# Fitting a helical minibinder to a YlbF family regulator

How can a small protein cover oily side chains without burying the charges that lie among them? That is the problem at this largely helical site on a YlbF family regulator from a Syntrophomonadaceae bacterium, where phenylalanine, methionine and leucine sit beside acidic and basic residues.

The target sequence is: MERDAIISLAFALGGHIAESEELKKFKAKRDAAMNDPAAFELISKFEEVRNKAVEQMQAGEELSEEQQNELHAIEDAMYASPVVMDMVNAQEKFNNMMSAIYYAIDQAVNGGSGCEGGCGSCGSGCC

The 64-residue starting binder is: QDRFRQSLEDNIELVRYMLNSVRKKARESKGSEEERREIRAEKKRVLRLGKMFILMISVFFFNQ

All structures and binding changes here are computed, with none measured in a laboratory. Every swap is in the binder, and each candidate is compared with the baseline, the best design up to that point.

## S to Q at position 21

Does this swap render the binder less effective in predicted binding? No, it is about equally effective. Neither serine nor glutamine at this first-helix position holds a steady contact with the target, although binder R45 slips off target H72. The baseline stays.

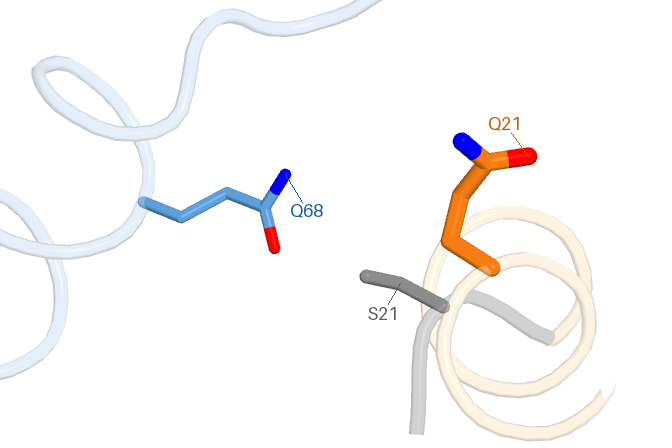
S to Q at position 21 near target Q68, with the old side chain gray, the new one orange and target residues blue. These views use one predicted model apiece and draw its polar contacts as dashes; only those that persist from model to model count as bonds in the text.

## Y to F at position 17, F to K at position 53

True or false: this candidate would outperform the baseline in predicted binding. False, it would fall far short, and it cannot be placed reliably on the target. Phenylalanine lacks the hydroxyl with which Y17 can hydrogen-bond to the backbone of target L63. Lysine brings a positive charge where F53 meets target F46, L71 and the positive R50. Either swap could be responsible.

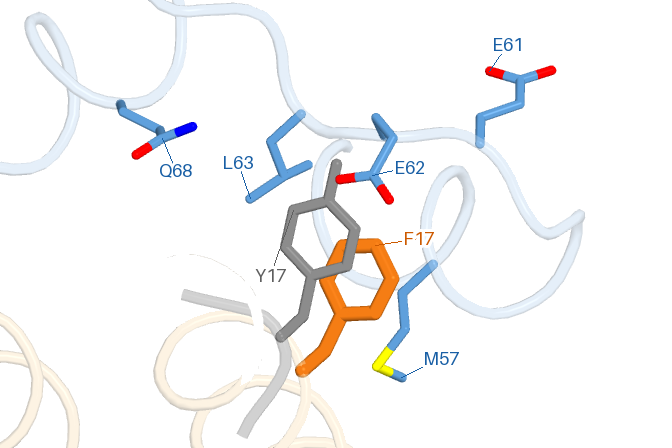
Y to F at position 17, with target M57, E61, E62, L63 and Q68.

## M to K at position 56, F to L at position 62

True or false: this candidate is predicted to bind less tightly than the baseline. True, far less tightly, with no dependable binding arrangement. M56 nestles among target I43, F46, M78 and M87, an oily setting where lysine's charge is probably costly. Leucine also shrinks the loop residue touching target L23 and F94, so the blame cannot be divided.

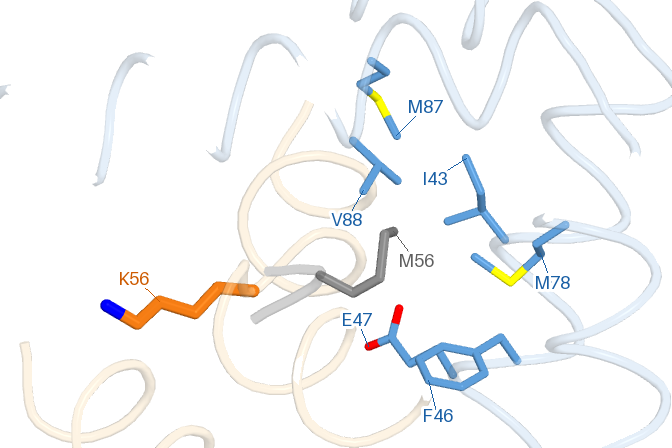
M to K at position 56, with target I43, F46, M78 and M87.

## L to D at position 14, F to I at position 53

Do these swaps make the binder less effective in the model? Yes, much less, and its placement becomes uncertain. Aspartate puts a charge where L14 covers target A53 and M57. Isoleucine keeps position 53 hydrophobic, but its branching near the backbone may fit poorly beside target F46 and L71.

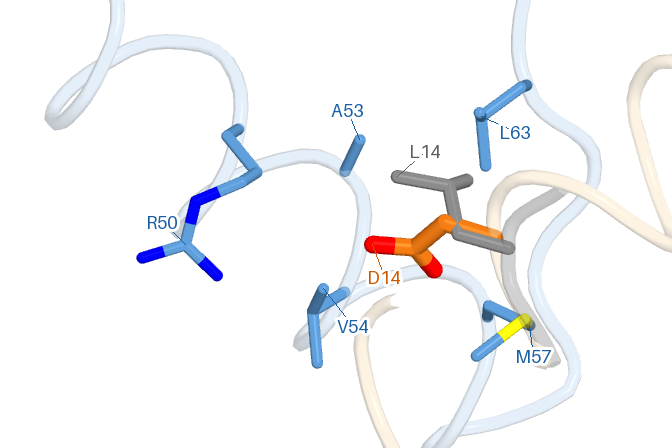
L to D at position 14, overlaid on the baseline's pose, with target A53, V54 and M57.

## S to Q at position 21, F to M at position 53

True or false: this candidate would beat the baseline in modelled binding. True, and both swaps carry forward. Q21 only grazes target Q68 and made no difference alone, which points toward M53, or the combination. Methionine touches target F46, R50 and L71 just as phenylalanine does. Its flexible chain may settle more comfortably, but the contacts alone do not explain the gain.

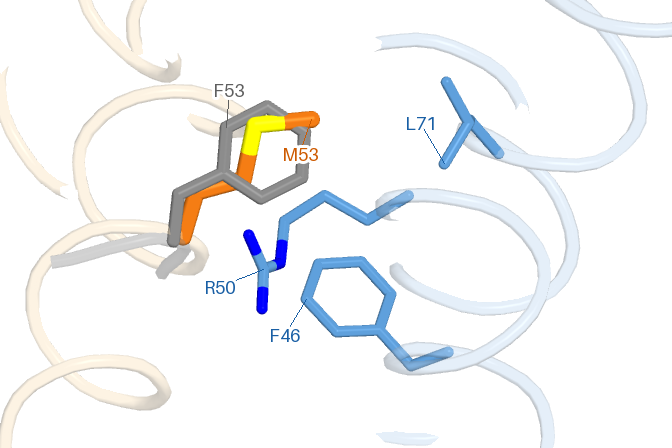
F to M at position 53, with target F46, R50 and L71.

## L to Y at position 49, F to I at position 62

True or false: predicted binding is weaker than the baseline's. True, much weaker, with no trustworthy fit. L49, on the second helix, is enclosed by target F46, L71, H72 and E75, where tyrosine may be too bulky. Isoleucine meanwhile removes the ring that meets target F26 and F94, another possible cause.

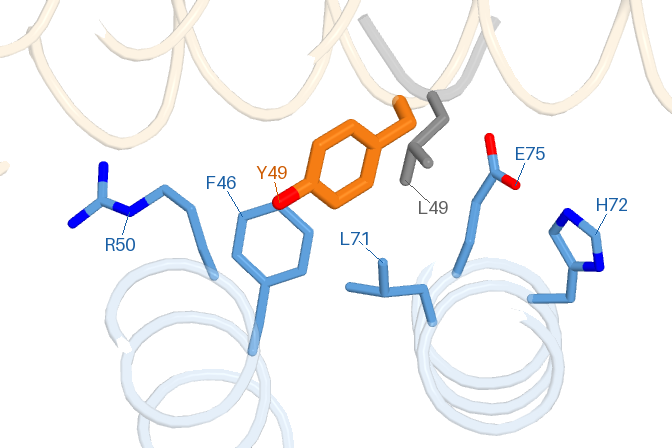
L to Y at position 49, with target F46, L71, H72 and E75.

## V to I at position 59

Does isoleucine here weaken predicted binding? No, the two designs are about equal. It keeps valine's contact with target F26, M87 and Q91 and reaches V88 too. However, the backbone hydrogen bond to Q91 goes, as does the bond from binder S58 to target N95. Gains and losses may cancel, and valine stays.

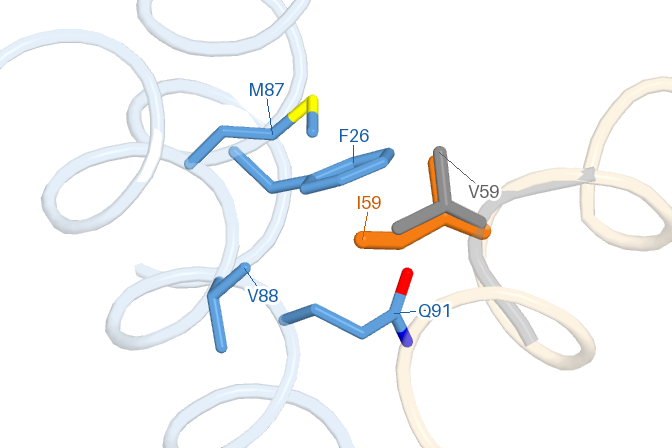
V to I at position 59, with target F26, M87, V88 and Q91.

## E to T at position 42, R to H at position 45

True or false: this candidate is expected to outperform the baseline. False, it underperforms. Threonine loses the hydrogen bond from E42 to target H72. Histidine gives up the salt bridge from R45 to target D76 and merely brushes H72 and E75. Both replacements are shorter and uncharged or mostly so, and either may serve this polar edge poorly.

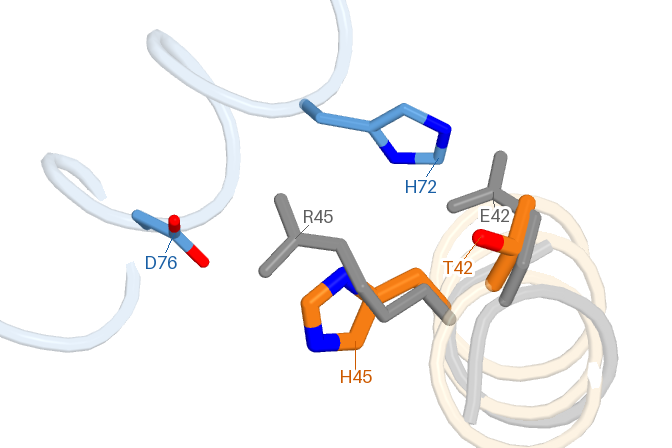
R to H at position 45 and E to T at position 42, with target H72 and D76.

## D to N at position 10

True or false: this candidate binds less tightly in the model. False, binding is roughly equal. Like aspartate, asparagine rests against target V54 and hydrogen-bonds to Q58, suggesting that the charge is dispensable. Binder F62 loses touch with target F26 at no evident cost. D10 is retained.

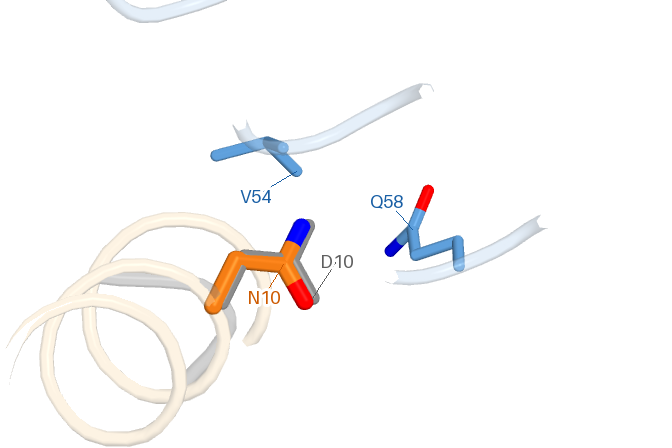
D to N at position 10, with target V54 and Q58.

## M to A at position 18, M to R at position 52

Do these swaps render the binder less effective, as computed? Yes, far less, and no convincing complex emerges. M52 lies among target F46, E75, M78, Y79 and V88. Despite the glutamate, this pocket is mainly hydrophobic and probably unsuited to arginine. Alanine also removes the chain with which M18 reaches target Q68.

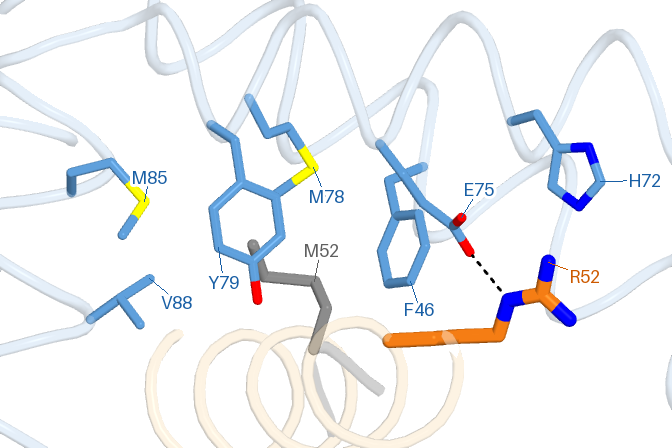
M to R at position 52, with target F46, E75, M78, Y79 and V88.

## L to Y at position 14, M to Y at position 52

True or false: this candidate would surpass the baseline in predicted binding. False, it would trail badly, with its position on the target unresolved. Rigid, hydroxyl-bearing rings replace L14, against target A53, V54 and M57, and M52, beside target F46 and M78. Either space may need a slimmer nonpolar chain.

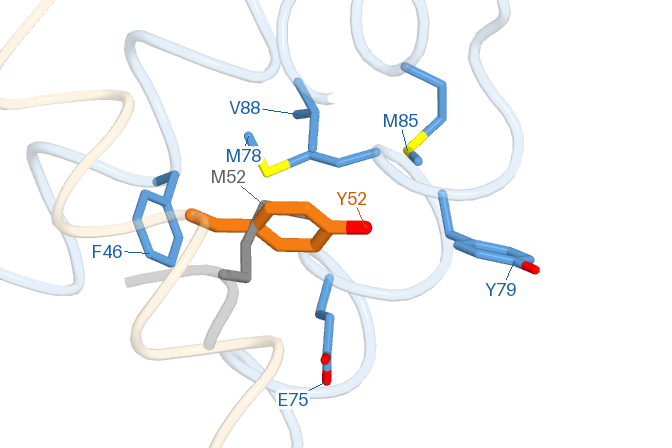
M to Y at position 52, with target F46, M78, Y79 and V88.

## K to I at position 51

True or false: this candidate is expected to bind less tightly than the baseline. True, so lysine stays. K51 forms a salt bridge with target E92, whereas isoleucine finds no lasting partner. The bond from binder S58 to target N95 also disappears. An oily side chain seems to offer little at this polar rim.

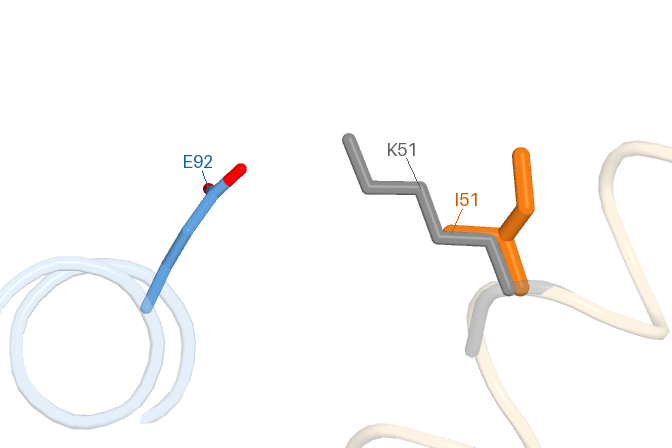
K to I at position 51, with target E92.

## R to K at position 45, L to E at position 49

Does this pair weaken modelled binding? Yes, greatly. K45 still touches target H72 but misses D76. E49 hydrogen-bonds to H72, yet abandons leucine's contacts with target F46 and L71 and sits near the like charge of E75. Binder R48 also loses its bridge to E75, and M52 leaves F46. Repulsion and lost hydrophobic cover are plausible causes, though neither swap is isolated.

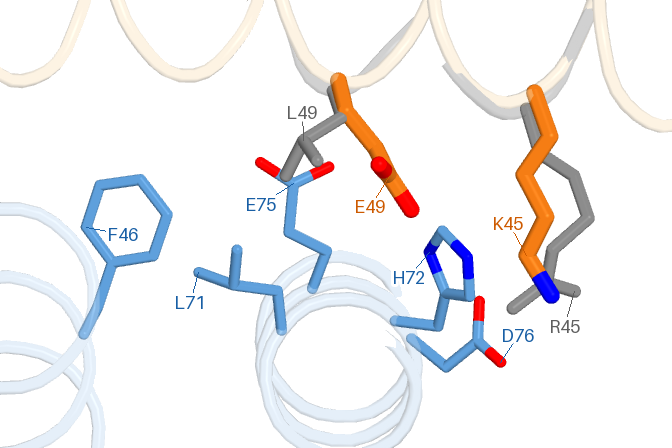
L to E at position 49 and R to K at position 45, with target F46, L71, H72, E75 and D76.

## Y to H at position 17

True or false: this candidate would outperform the baseline in computed binding. True, and it becomes the baseline. Histidine trades tyrosine's backbone hydrogen bond at target L63 for one at E61, and leans on M57. Binder L14 and M18 now reach L63, and Q21 meets E62, although M18 leaves Q68 and S58 loses its bond to N95. The smaller polar ring seems to let the first helix settle against this target loop.

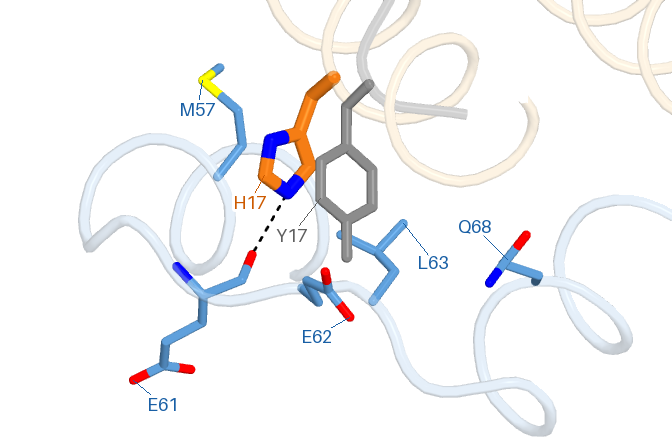
Y to H at position 17, with target M57, E61, E62 and L63.

## L to I at position 55, S to Q at position 58

True or false: this candidate is predicted to bind less tightly than the baseline. False, it binds more tightly, and both swaps are kept. I55 stays on target V88 while exchanging E92 for Q91. The longer Q58 keeps contact with Q91 and hydrogen-bonds to N95. Either may supply the gain. It comes even as binder V59 leaves Q91 and K51 loses its bridge to E92, so that bridge appears dispensable here.

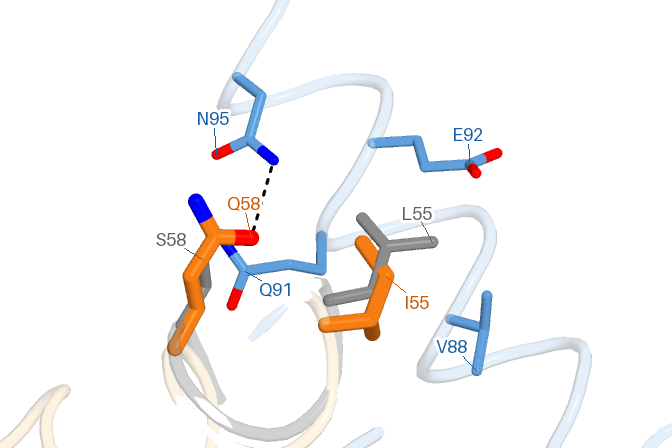
L to I at position 55 and S to Q at position 58, with target V88, Q91, E92 and N95.

## S to K at position 7, F to L at position 60

Do these swaps render the binder less effective in the prediction? No, more effective, and both join the baseline. Neither old residue holds a steady target contact. K7 forms a salt bridge with target E47 and a hydrogen bond to N51, despite the like charge of nearby R50, while L60 settles against I43 and E47. Binder F61 also reaches E47, as F62 leaves L23 and F26. The new contacts plausibly outweigh the losses, but the credit cannot be split.

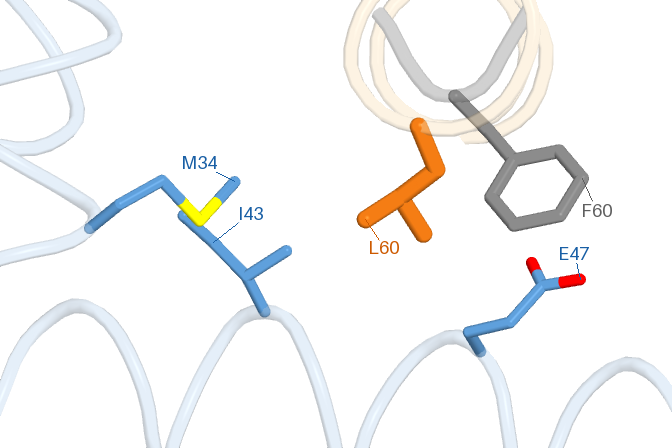
F to L at position 60, with target M34, I43 and E47.

## M to E at position 53

True or false: this candidate would beat the baseline in predicted binding. False, it would underperform. Glutamate gains a salt bridge with target R50, but loses methionine's contact with L71 and approaches the negative E47. Binder I57 also leaves R50, and L60 leaves I43. The bridge apparently cannot pay for putting a charge beside target F46.

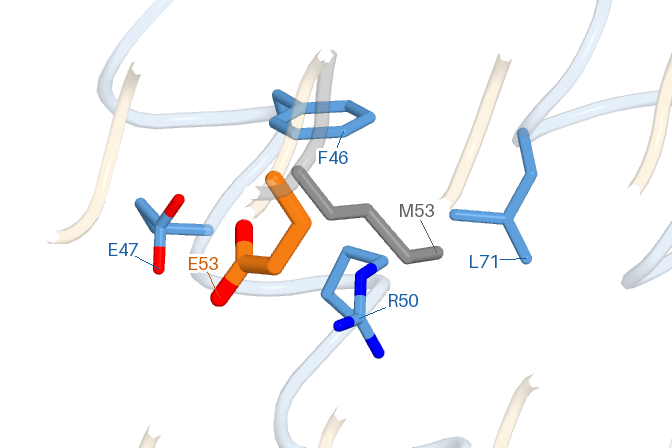
M to E at position 53, with target F46, E47, R50 and L71.

## L to F at position 14, R to H at position 48

True or false: modelled binding is weaker than the baseline's. True, far weaker. Histidine forfeits the salt bridges from R48 to target E75 and D76, and only skims E75 and Y79. F14 keeps leucine's partners, but its bulk may displace neighbors: binder E13, H17 and M18 lose their links to target M57, E61 and L63, respectively. Both swaps may contribute.

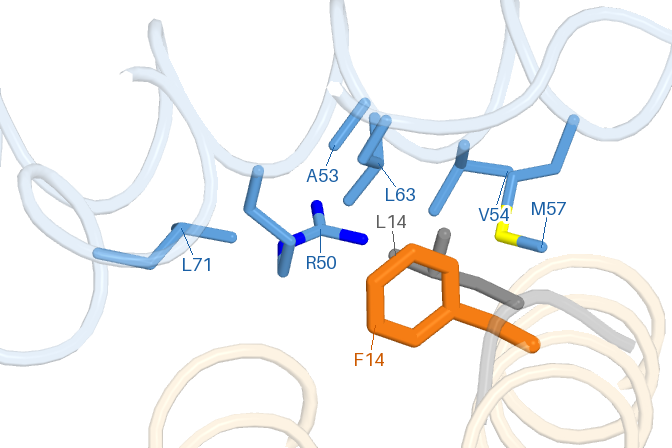
L to F at position 14, with target A53, V54, M57 and L63.

## I to V at position 57, V to L at position 59

Does this pair reduce predicted binding? Yes, sharply. The shorter V57 no longer reaches target R50, while L59 keeps valine's partners, target F26, R30 and M87. Binder M53 leaves L71, L60 leaves I43 and K7 loses its bond to N51, although new polar links form elsewhere. A shift in the helix's seating is possible, but the contacts do not fully explain so large a drop.

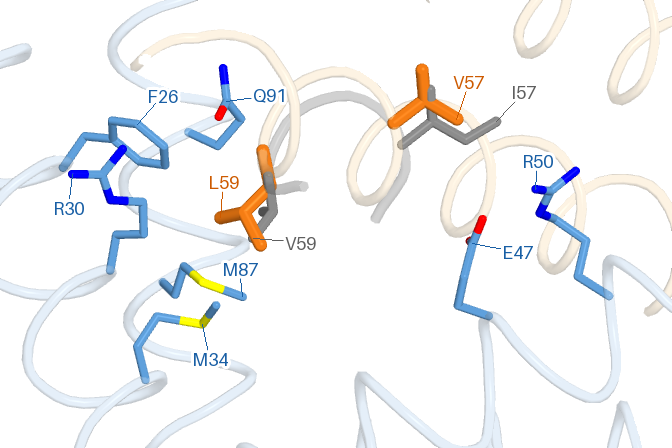
V to L at position 59 and I to V at position 57, with target F26, R30, R50 and M87.

## The resulting design

The best design overall carries K7, H17, Q21, M53, I55, Q58 and L60. It is predicted to bind far better than the starting binder, and its interface is modelled with confidence.

Its sequence is: QDRFRQKLEDNIELVRHMLNQVRKKARESKGSEEERREIRAEKKRVLRLGKMMIIMIQVLFFNQ

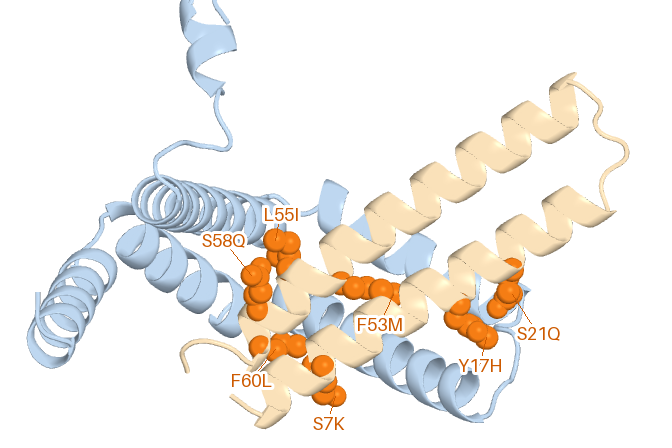
The final complex, with the target pale blue, the binder pale orange and side chains that differ from the start as orange spheres.

## What this target wants

The predictions favor a hydrophobic stripe on the binder's second helix: L49, M52, M53 and M56 around target F46, extended by I55, I57, V59 and L60. On the first helix, they favor L14 against target A53, V54, M57 and L63, with a small polar ring, H17, bonding to the loop backbone.

Around this core, they favor long polar side chains: binder R48 at target E75 and D76, K7 at E47 and N51, and Q58 at N95. Position 10 accepts aspartate or asparagine, and position 59 valine or isoleucine.

The predictions discourage charges in the stripe, even with a salt bridge available, as well as aromatic rings at 14, 49 and 52 and histidine in place of arginine at 45 or 48. Most of these cautions rest on paired swaps, so the firmest is against glutamate at position 53.